# Nanobody variants against a Streptomyces RidA family protein

This site on a RidA family protein from Streptomyces posed a problem of mixed chemistry. Built largely from loops, it set nonpolar side chains among charged groups and exposed backbone, so a binder had to cover greasy surface while leaving polar atoms with partners. The binder was a 123-residue nanobody (VHH). All structures and outcomes here were computed with a structural model and have not been verified by experiment.

Target sequence: MSSSPDVRRISSGGPYEDVIGYSRAVALSNGLVLVSGCTAADAGGPYDQTVKAFEVAFKALAEAGLGPEDVVRTRMYLTHARDVDEVGRAHKQLFDTVRPAATMLIVSGFVDPSMVVEVEVEAYKAVAE

Starting nanobody: EVQLLESGGGEVQPGGSLRLSCAASGFTLSMYAMSWYRQAPGKQREWVSTIFGNGLIFYAESVKGRFTISRDNAKNTLYLQMSSLRAEDTAVYYCARLKGSGLDGDEDNVAVWGQGTLVTVKP

Predicted complex (target, then binder):
């Protein structure tokens, strides 16, 4: 299947994109940007992992010309229900002025036990005429 | 302090085998994704293999079927068993602990590098 000129795929240049078949982000011509899931296991506890994981996502948005103010959807996947308050506090710190549509779920786990949260974002910025 | 120390490099004939070791200290190795990278003289460092904390394993196409990544959690040590070695496998091999998203896939995804161990495959 050939890619459409209406869809731009943003690559990190890393090895896993070819192994698993994914893009760091996908930008649509209508201004919608989807960013692959991000984690930050080195950041410590659930609050810090959440903040740093969103910062990884924002770096990818910047490559598409968007910023945190353009985020319209967040999803947060947690391994432990006890971490809901800390993850929520981090989300409020980052997005209280933006107020994206948000989902928080408890999942059975990630590929590494040190990961306690993974996040994904969708962002939108209308194309200027 | 988090440290990674590689050993087991050396000279080998084409078609030979070597086993590299990476002793980890300051953290529990099985809690993180661990990788081997290599750098041939004058070339960019390239990814070789990753083992995730849950045991999922990936290999670069150039080494698939010849190299085996493994770990011993009791010894907190990562291994790379190399077989059917070729001249193009000559490189400094590095052990690495990743930051937590193998899906990022670039060098910025590495939290800690080892010092490296040289593997030379004779002509």
């Amino acid at each position: 299947m050939s890619s459409s000129p209406d869809v731009r795929r943003i690559s990190s240049g890393g090895p896993y994109e070819d192994v698993i078949g994914y893009s760091r982000a996908v930008a649509l011509s209508n201004g919608l940007v989807l960013v692959s899931g991000c984690t930050a296991a080195d950041a410590g506890g659930p609050y810090d992992q959440t903040v740093k994981a969103f910062e990884v996502a924002f770096k990818a948005l910047a490559e598409a010309g968007l910023g945190p103010e353009d985020v319209v959807r967040t999803r947060m996947y947690l391994t432990h229900a006890r971490d809901v308050d800390e993850v929520g506090r981090a989300h409020k710190q980052l997005f209280d002025t933006v107020r994206p549509a948000a989902t928080m779920l408890i999942v059975s786990g990630f590929v590494d036990p040190s990961m306690v949260v993974e996040v994904e974002v969708e962002a939108y910025k209308a194309v200027a005429e | 302090e988090v440290q990674l120390l590689e050993s087991g490099g050396g000279e080998v004939q084409p078609g030979g085998s070597l086993r590299l070791s990476c002793a980890a200290s300051g953290f529990t190795l099985s809690m993180y994704a661990m990788s081997w990278y290599r750098q041939a003289p004058g070339k960019q460092r390239e990814w070789v293999s990753t083992i995730f904390g849950n045991g999922l394993i990936f290999y670069a196409e150039s080494v698939k079927g010849r190299f085996t990544i493994s770990r011993d959690n009791a010894k907190n040590t990562l291994y790379l068993q190399m077989s059917s070695l070729r001249a193009e496998d000559t490189a400094v091999y590095y052990c690495a602990r990743l930051k937590g998203s193998g899906l990022d896939g670039d060098e910025d995804n590495v939290a800690v590098w080892g010092q490296g161990t040289l593997v030379t495959v004779k002509p």

Numbering is sequential along each chain and follows no antibody scheme. At the start, the nanobody's CDR1 and part of CDR2 met the target loop from V111 to S114. Nanobody W47, T50 and F58 gathered around target Y16, while CDR3 reached target residues including Y22, R24 and D42. Each variant was a mutation of the working design, the best nanobody up to that point, and was compared with it.

## 1. F58I

F58 in CDR2 rested against target Y16, V19 and I20. With isoleucine there, predicted binding was greatly reduced, and the starting design was kept. The variant could not be placed on the target with confidence. Isoleucine is also hydrophobic, so the likely difficulty was its shape, which branches right next to the backbone.

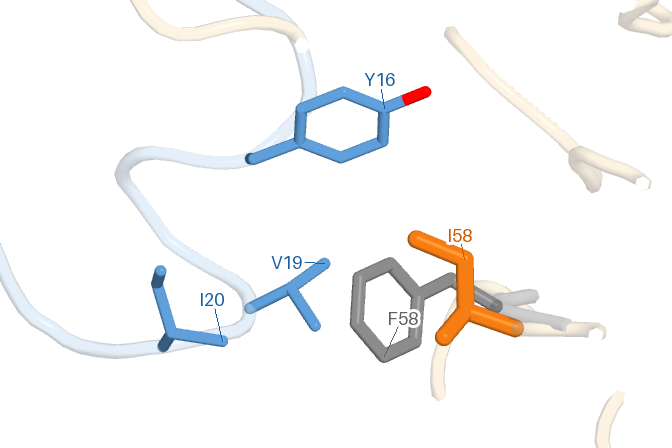
F58I beside target Y16, V19 and I20, with the old side chain in gray, the new one in orange and target residues in blue. Only one of the repeated predictions is pictured each time, with dashes for its possible hydrogen bonds; a bond that most other predictions lack is treated as absent in the text.

## 2. L103R

The side chain of CDR3 L103 touched target I20 and Y22, and its backbone hydrogen-bonded to that tyrosine. The arginine variant ranked far lower and was dropped. No reliable binding position emerged, perhaps because a long, charged side chain was costly to bury against these largely nonpolar neighbors.

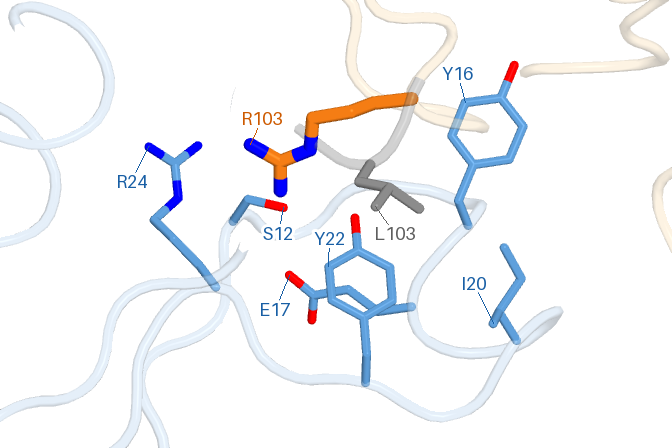
L103R laid onto the earlier design's pose, with target S12, Y16, E17, I20, Y22 and R24.

## 3. A33S

A33 in CDR1 hydrogen-bonded to target D112 through its backbone. Serine improved predicted binding, and this variant became the working design. S33 kept the backbone bond and also reached D112 with its hydroxyl. In CDR3, G105 gained a backbone hydrogen bond to target S12, and E107 met target G13. The benefit may have come from the new contacts, or simply from no longer holding a nonpolar methyl group near a carboxylate.

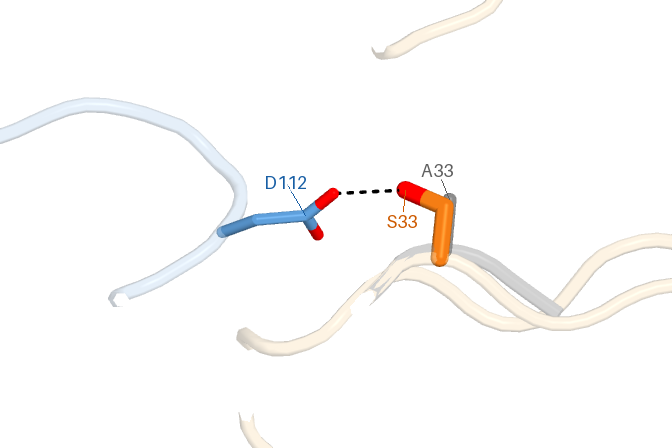
A33S and target D112.

## 4. M31H

M31 in CDR1 lay against target P113 and S114, with backbone hydrogen bonds to the latter. Computed binding went down with histidine, so methionine stayed. H31 preserved the bonds and the proline contact but no longer packed against S114, and the CDR3 contacts just gained at target S12 and G13 disappeared. A flexible methionine probably followed this loop more closely than a polar ring could.

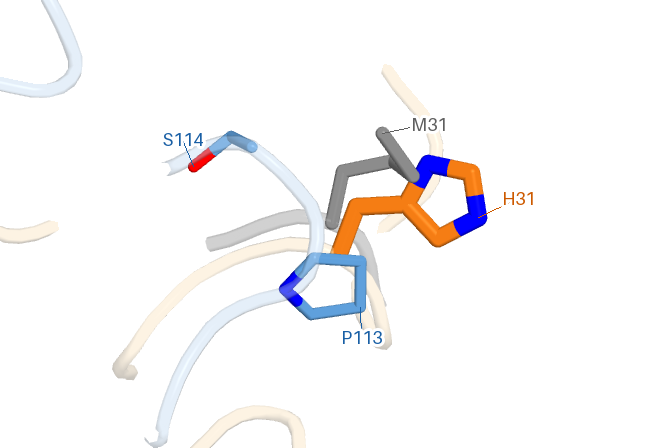
M31H with target P113 and S114.

## 5. F58S

In the working design, the ring of F58 covered target V19 and I20. Serine was expected to hurt binding severely and was not adopted. S58 touched target P15 and hydrogen-bonded to its backbone, but the nanobody shifted, and its W47 and T50 both lost hold of target Y16. The new bond apparently could not repay the loss of nonpolar packing.

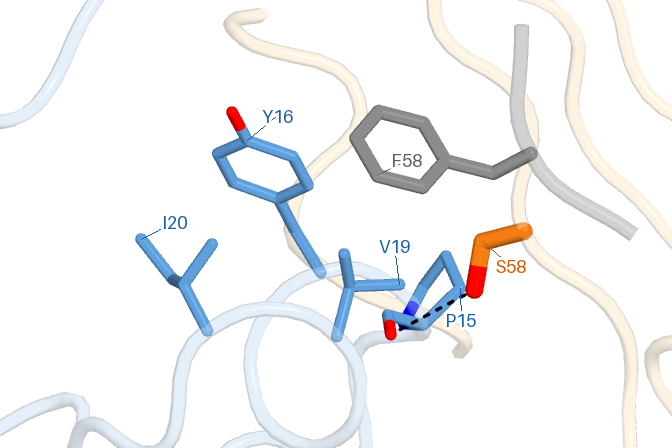
F58S among target P15, Y16, V19 and I20.

## 6. G105Y

G105 in CDR3 made backbone hydrogen bonds to target S12 and Y22. The tyrosine variant ranked lower, and glycine was retained. Y105 leaned on target G14 and P15, but those bonds were gone, as was the contact between nanobody E107 and target G13. Glycine may have allowed a close approach or a backbone turn that a bulky residue could not.

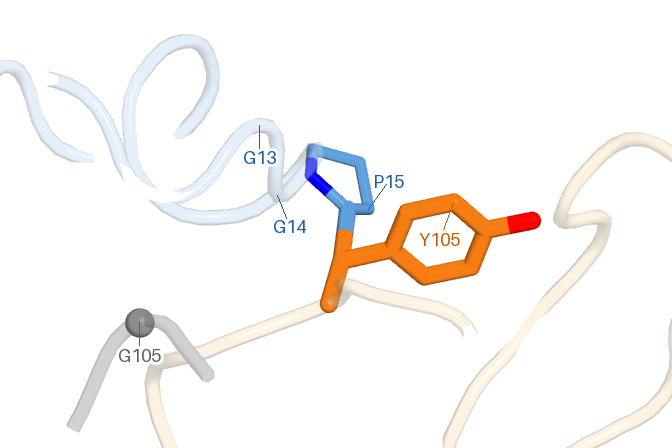
G105Y with target G13, G14 and P15, the old binder laid onto the new pose.

## 7. F58R

Arginine replaced F58, the CDR2 ring lying on target V19 and I20. Computed binding fell steeply, leaving the working design as it was. The model found no trustworthy arrangement for this complex. Arginine has ample length, but its charge was presumably a poor match for the target's valine and isoleucine.

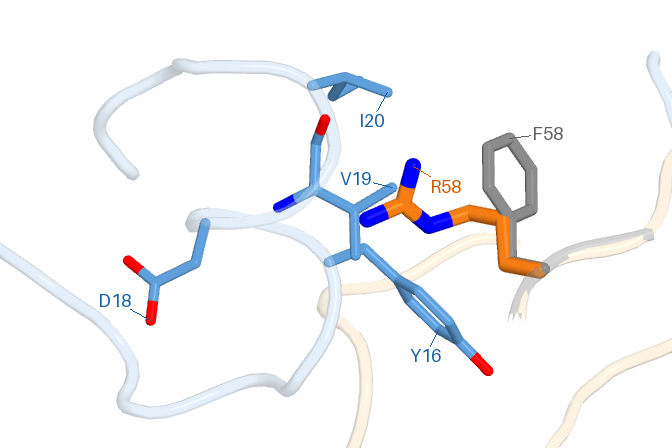
F58R laid onto the earlier design's pose, with target Y16, D18, V19 and I20.

## 8. F52I

F52 in CDR2 packed against target V111. Predicted binding was reduced with isoleucine, and the mutation was set aside. I52 still touched V111, although CDR3 lost the G105 bond to target S12 and the E107 contact with target G13. The smaller, branched side chain probably filled the space less well than a flat ring.

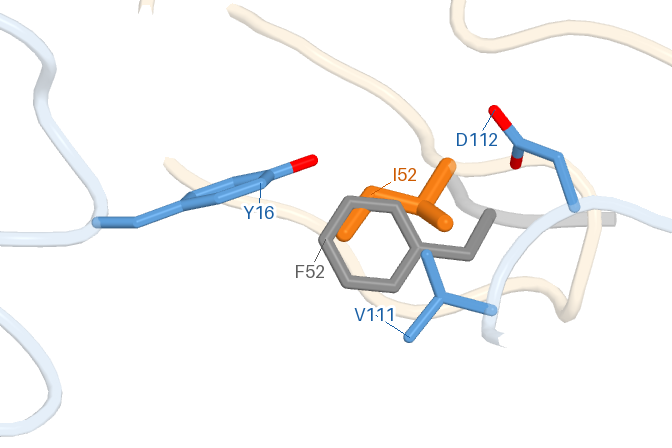
F52I near target Y16, V111 and D112.

## 9. G53Y

The backbone of CDR2 G53 hydrogen-bonded to the backbone of target V111 and also to target D112. Tyrosine ranked far below glycine and was not kept. No dependable pose was obtained. Such close backbone pairing likely left no room for a large side chain.

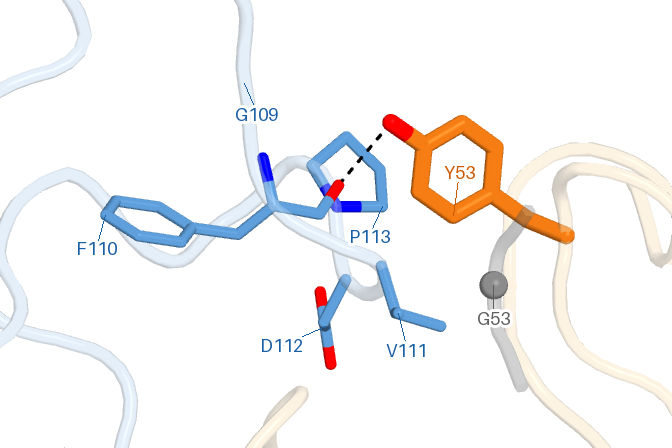
G53Y beside target G109, F110, V111, D112 and P113.

## 10. F58L

Leucine took the place of F58, which contacted target V19 and I20. Predicted binding was essentially unchanged, so phenylalanine remained. L58 packed on target Y16 instead. Nanobody D104 and D106 gained contacts with target T39 and S12 respectively, while CDR1 lost its packing on target S114 and nanobody G53 lost its bond to target D112. Like phenylalanine, leucine is nonpolar and branches one carbon farther out than isoleucine, which may explain why it was tolerated.

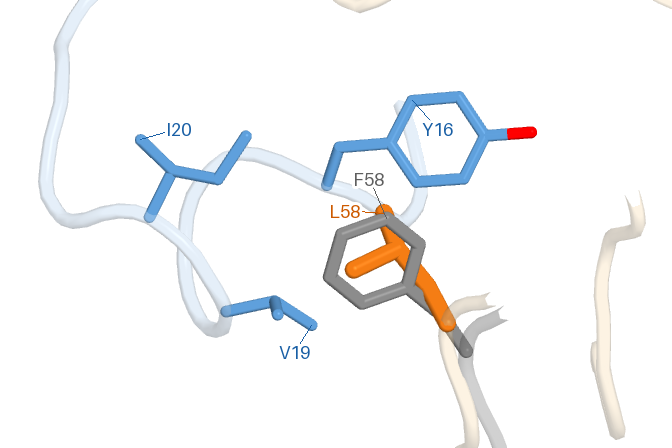
F58L with target Y16, V19 and I20.

## 11. K99A

K99 in CDR3 formed backbone-to-backbone hydrogen bonds with target A41 and D42 and also packed against D42. The alanine variant ranked about level and was not carried forward. A99 kept those bonds. Nanobody S101 gained a backbone bond with target T39, while the links from G105 to target S12 and from E107 to target G13 lapsed. Position 99 seemed to work mainly through its backbone, despite the attraction one might expect between lysine and aspartate.

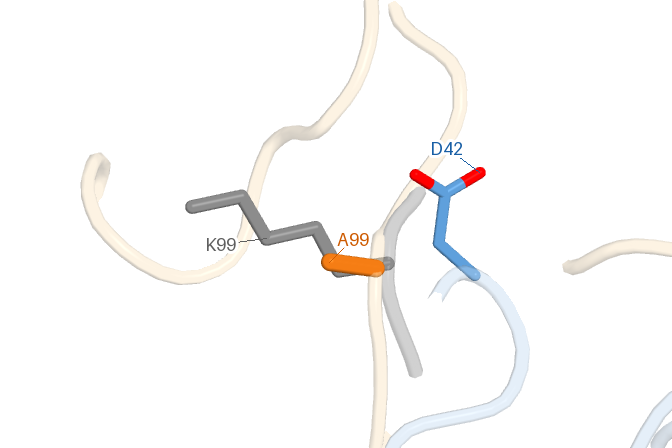
K99A and target D42.

## 12. L98S

L98 in CDR3 sat against target Y16. Computed binding went up with serine, and the working design became A33S+L98S. S98 only grazed target D112, so its contacts did not explain the gain. One possibility is that a smaller residue eased crowding near the base of CDR3.

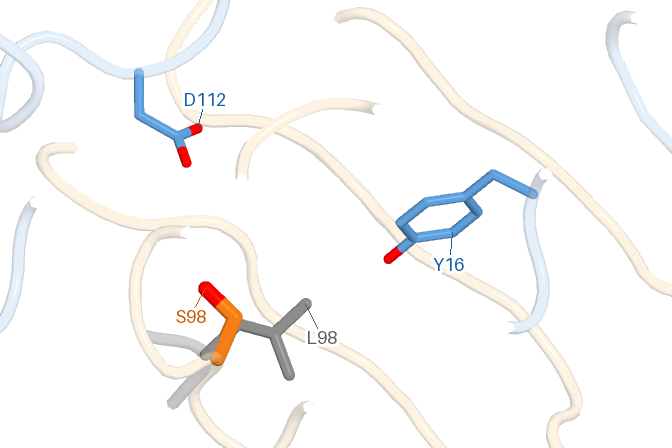
L98S with target Y16 and D112.

## 13. F52W

By this point, F52 in CDR2 touched both Y16 and V111 of the target. Tryptophan was expected to hurt binding and was discarded. W52 kept V111 but exchanged Y16 for target I20. In CDR3, L103 came off that same isoleucine, and G102 lost a backbone bond to target T39. The larger ring may have competed with CDR3 for space. Together with F52I, this suggested a site fitted to phenylalanine's size.

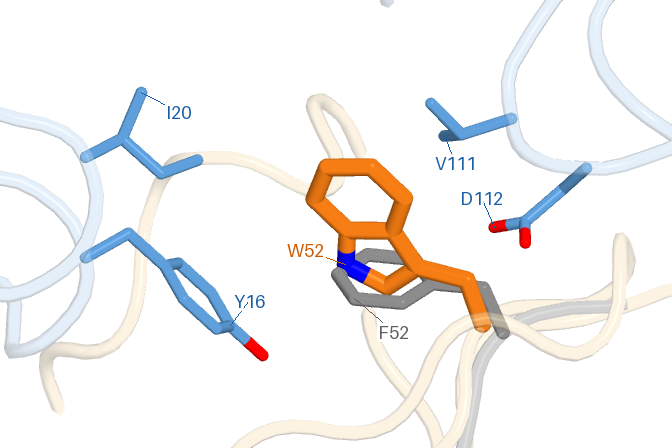
F52W among target Y16, I20, V111 and D112.

## 14. F58Q

F58, now spanning target Y16, V19 and I20, was changed to glutamine. The variant ranked much lower, and the working design stood. Q58 still reached Y16 and V19 but not I20. Since the similarly sized leucine had been tolerated, the likely penalty was placing a polar amide on a hydrophobic patch.

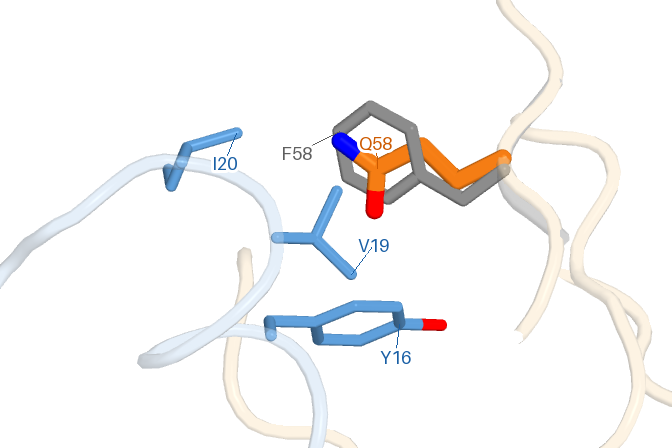
F58Q beside target Y16, V19 and I20.

## 15. G105W

In the working design, G105 of CDR3 held target S12 through a backbone hydrogen bond. Tryptophan reduced predicted binding, so glycine stayed. W105 gave up that bond and rested on target P15, while nanobody W47 and T50 lost their contacts with target Y16. As with tyrosine, a large ring appeared to gain its own packing at the expense of the surrounding interface.

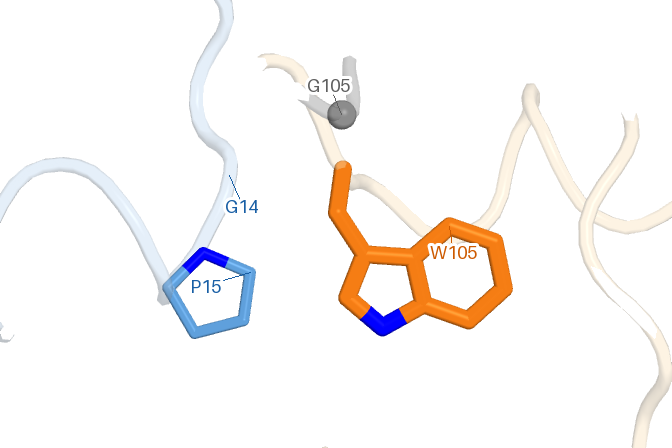
G105W with target G14 and P15.

## 16. D104F

D104 in CDR3 had formed a salt bridge with target R24 at the start, but in the working design it bonded to R24 through its backbone and touched target Y22. Phenylalanine ranked higher and was carried forward, giving A33S+L98S+D104F. F104 kept the backbone bond and nestled against target I20, Y22, S36 and G37. A backbone bond to target Y22 passed from nanobody L103 to G105. The ring probably filled a partly nonpolar hollow that aspartate, with its charge no longer paired, had used poorly.

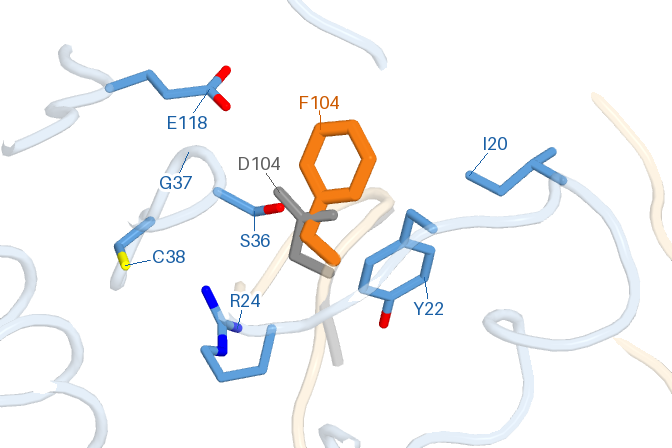
D104F among target I20, Y22, R24, S36, G37, C38 and E118.

## 17. T50I

T50 in CDR2 both packed against target Y16 and hydrogen-bonded to it. With isoleucine, computed binding dropped sharply, and threonine was retained. I50 kept the packing but had no hydroxyl for the bond. In CDR3, E107 gained a contact with target S12, but S101, F104 and G105 lost theirs with target T39, G37 and Y22 respectively. Depriving the target's Y16 of a polar partner was a likely cause, and the added bulk may have contributed.

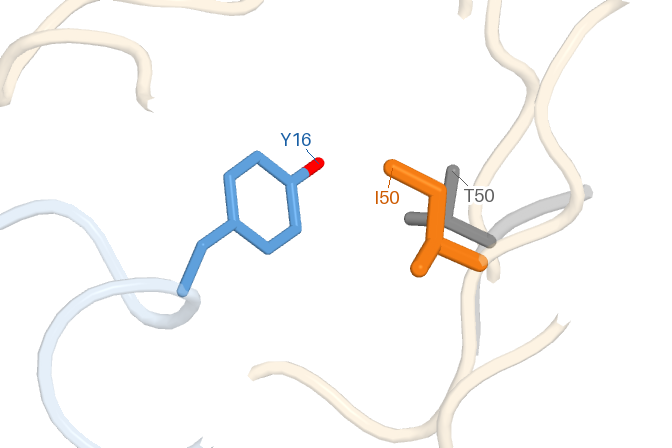
T50I and target Y16.

## 18. S33G

S33 in CDR1 engaged target D112 with both its backbone and its hydroxyl. Glycine left predicted binding about the same, and serine was kept. G33 made only the backbone bond. The hydroxyl therefore seemed dispensable in this setting, and serine's earlier advantage may have owed more to replacing alanine's methyl group.

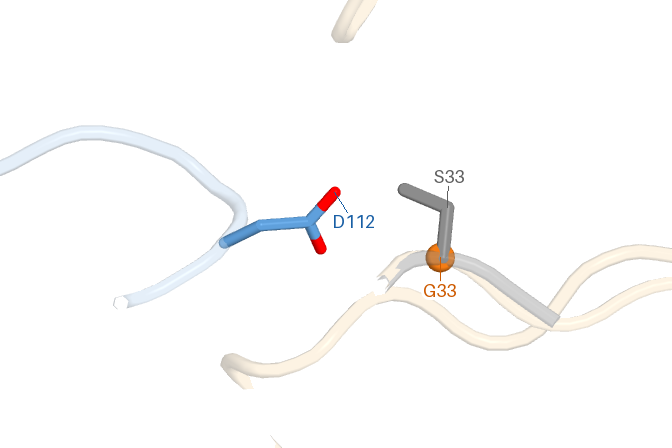
S33G beside target D112.

## The final design

The best design overall was A33S+L98S+D104F. It ranked far above the starting nanobody, and its interface was predicted with confidence.

Final sequence: EVQLLESGGGEVQPGGSLRLSCAASGFTLSMYSMSWYRQAPGKQREWVSTIFGNGLIFYAESVKGRFTISRDNAKNTLYLQMSSLRAEDTAVYYCARSKGSGLFGDEDNVAVWGQGTLVTVKP

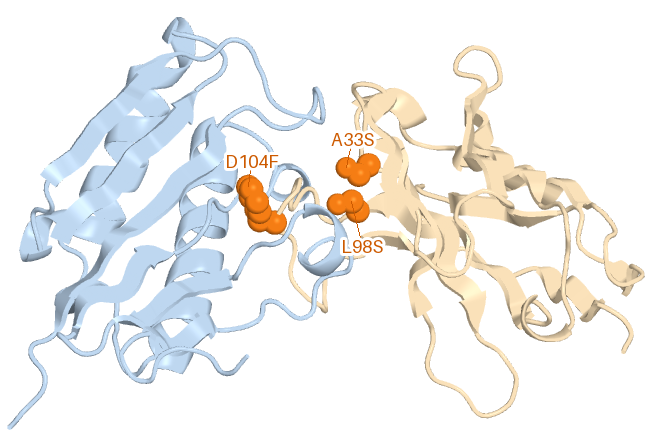
The whole final complex, with the target in pale blue, the nanobody in pale orange and the side chains of A33S+L98S+D104F as orange spheres.

## What this target wants from a binder

The predictions favored well-fitted nonpolar cover over target Y16, V19, I20 and V111, supplied by nanobody W47, F52, F58 and L103. Position 58 accepted phenylalanine or leucine, and position 52 preferred phenylalanine to both a smaller and a larger alternative. A further phenylalanine at 104 suited the surface lined by target I20, Y22, S36 and G37. Amid this packing, position 50 did better with threonine, whose hydroxyl could bond to target Y16.

Much of the remaining modelled interface ran through the nanobody's backbone, from CDR1 and CDR2 to target V111, D112 and S114, and from CDR3 to target S12 and the stretch from T39 to D42. Small residues were favored around these contacts: serine or glycine at 33, serine at 98, and glycine at 53 and 105. Methionine was preferred to histidine at 31, while the lysine side chain at 99 appeared optional.

The predictions argued against isoleucine or polar and charged residues at nanobody position 58, arginine at 103, isoleucine at 50, and large aromatic rings in place of the glycines at 53 and 105.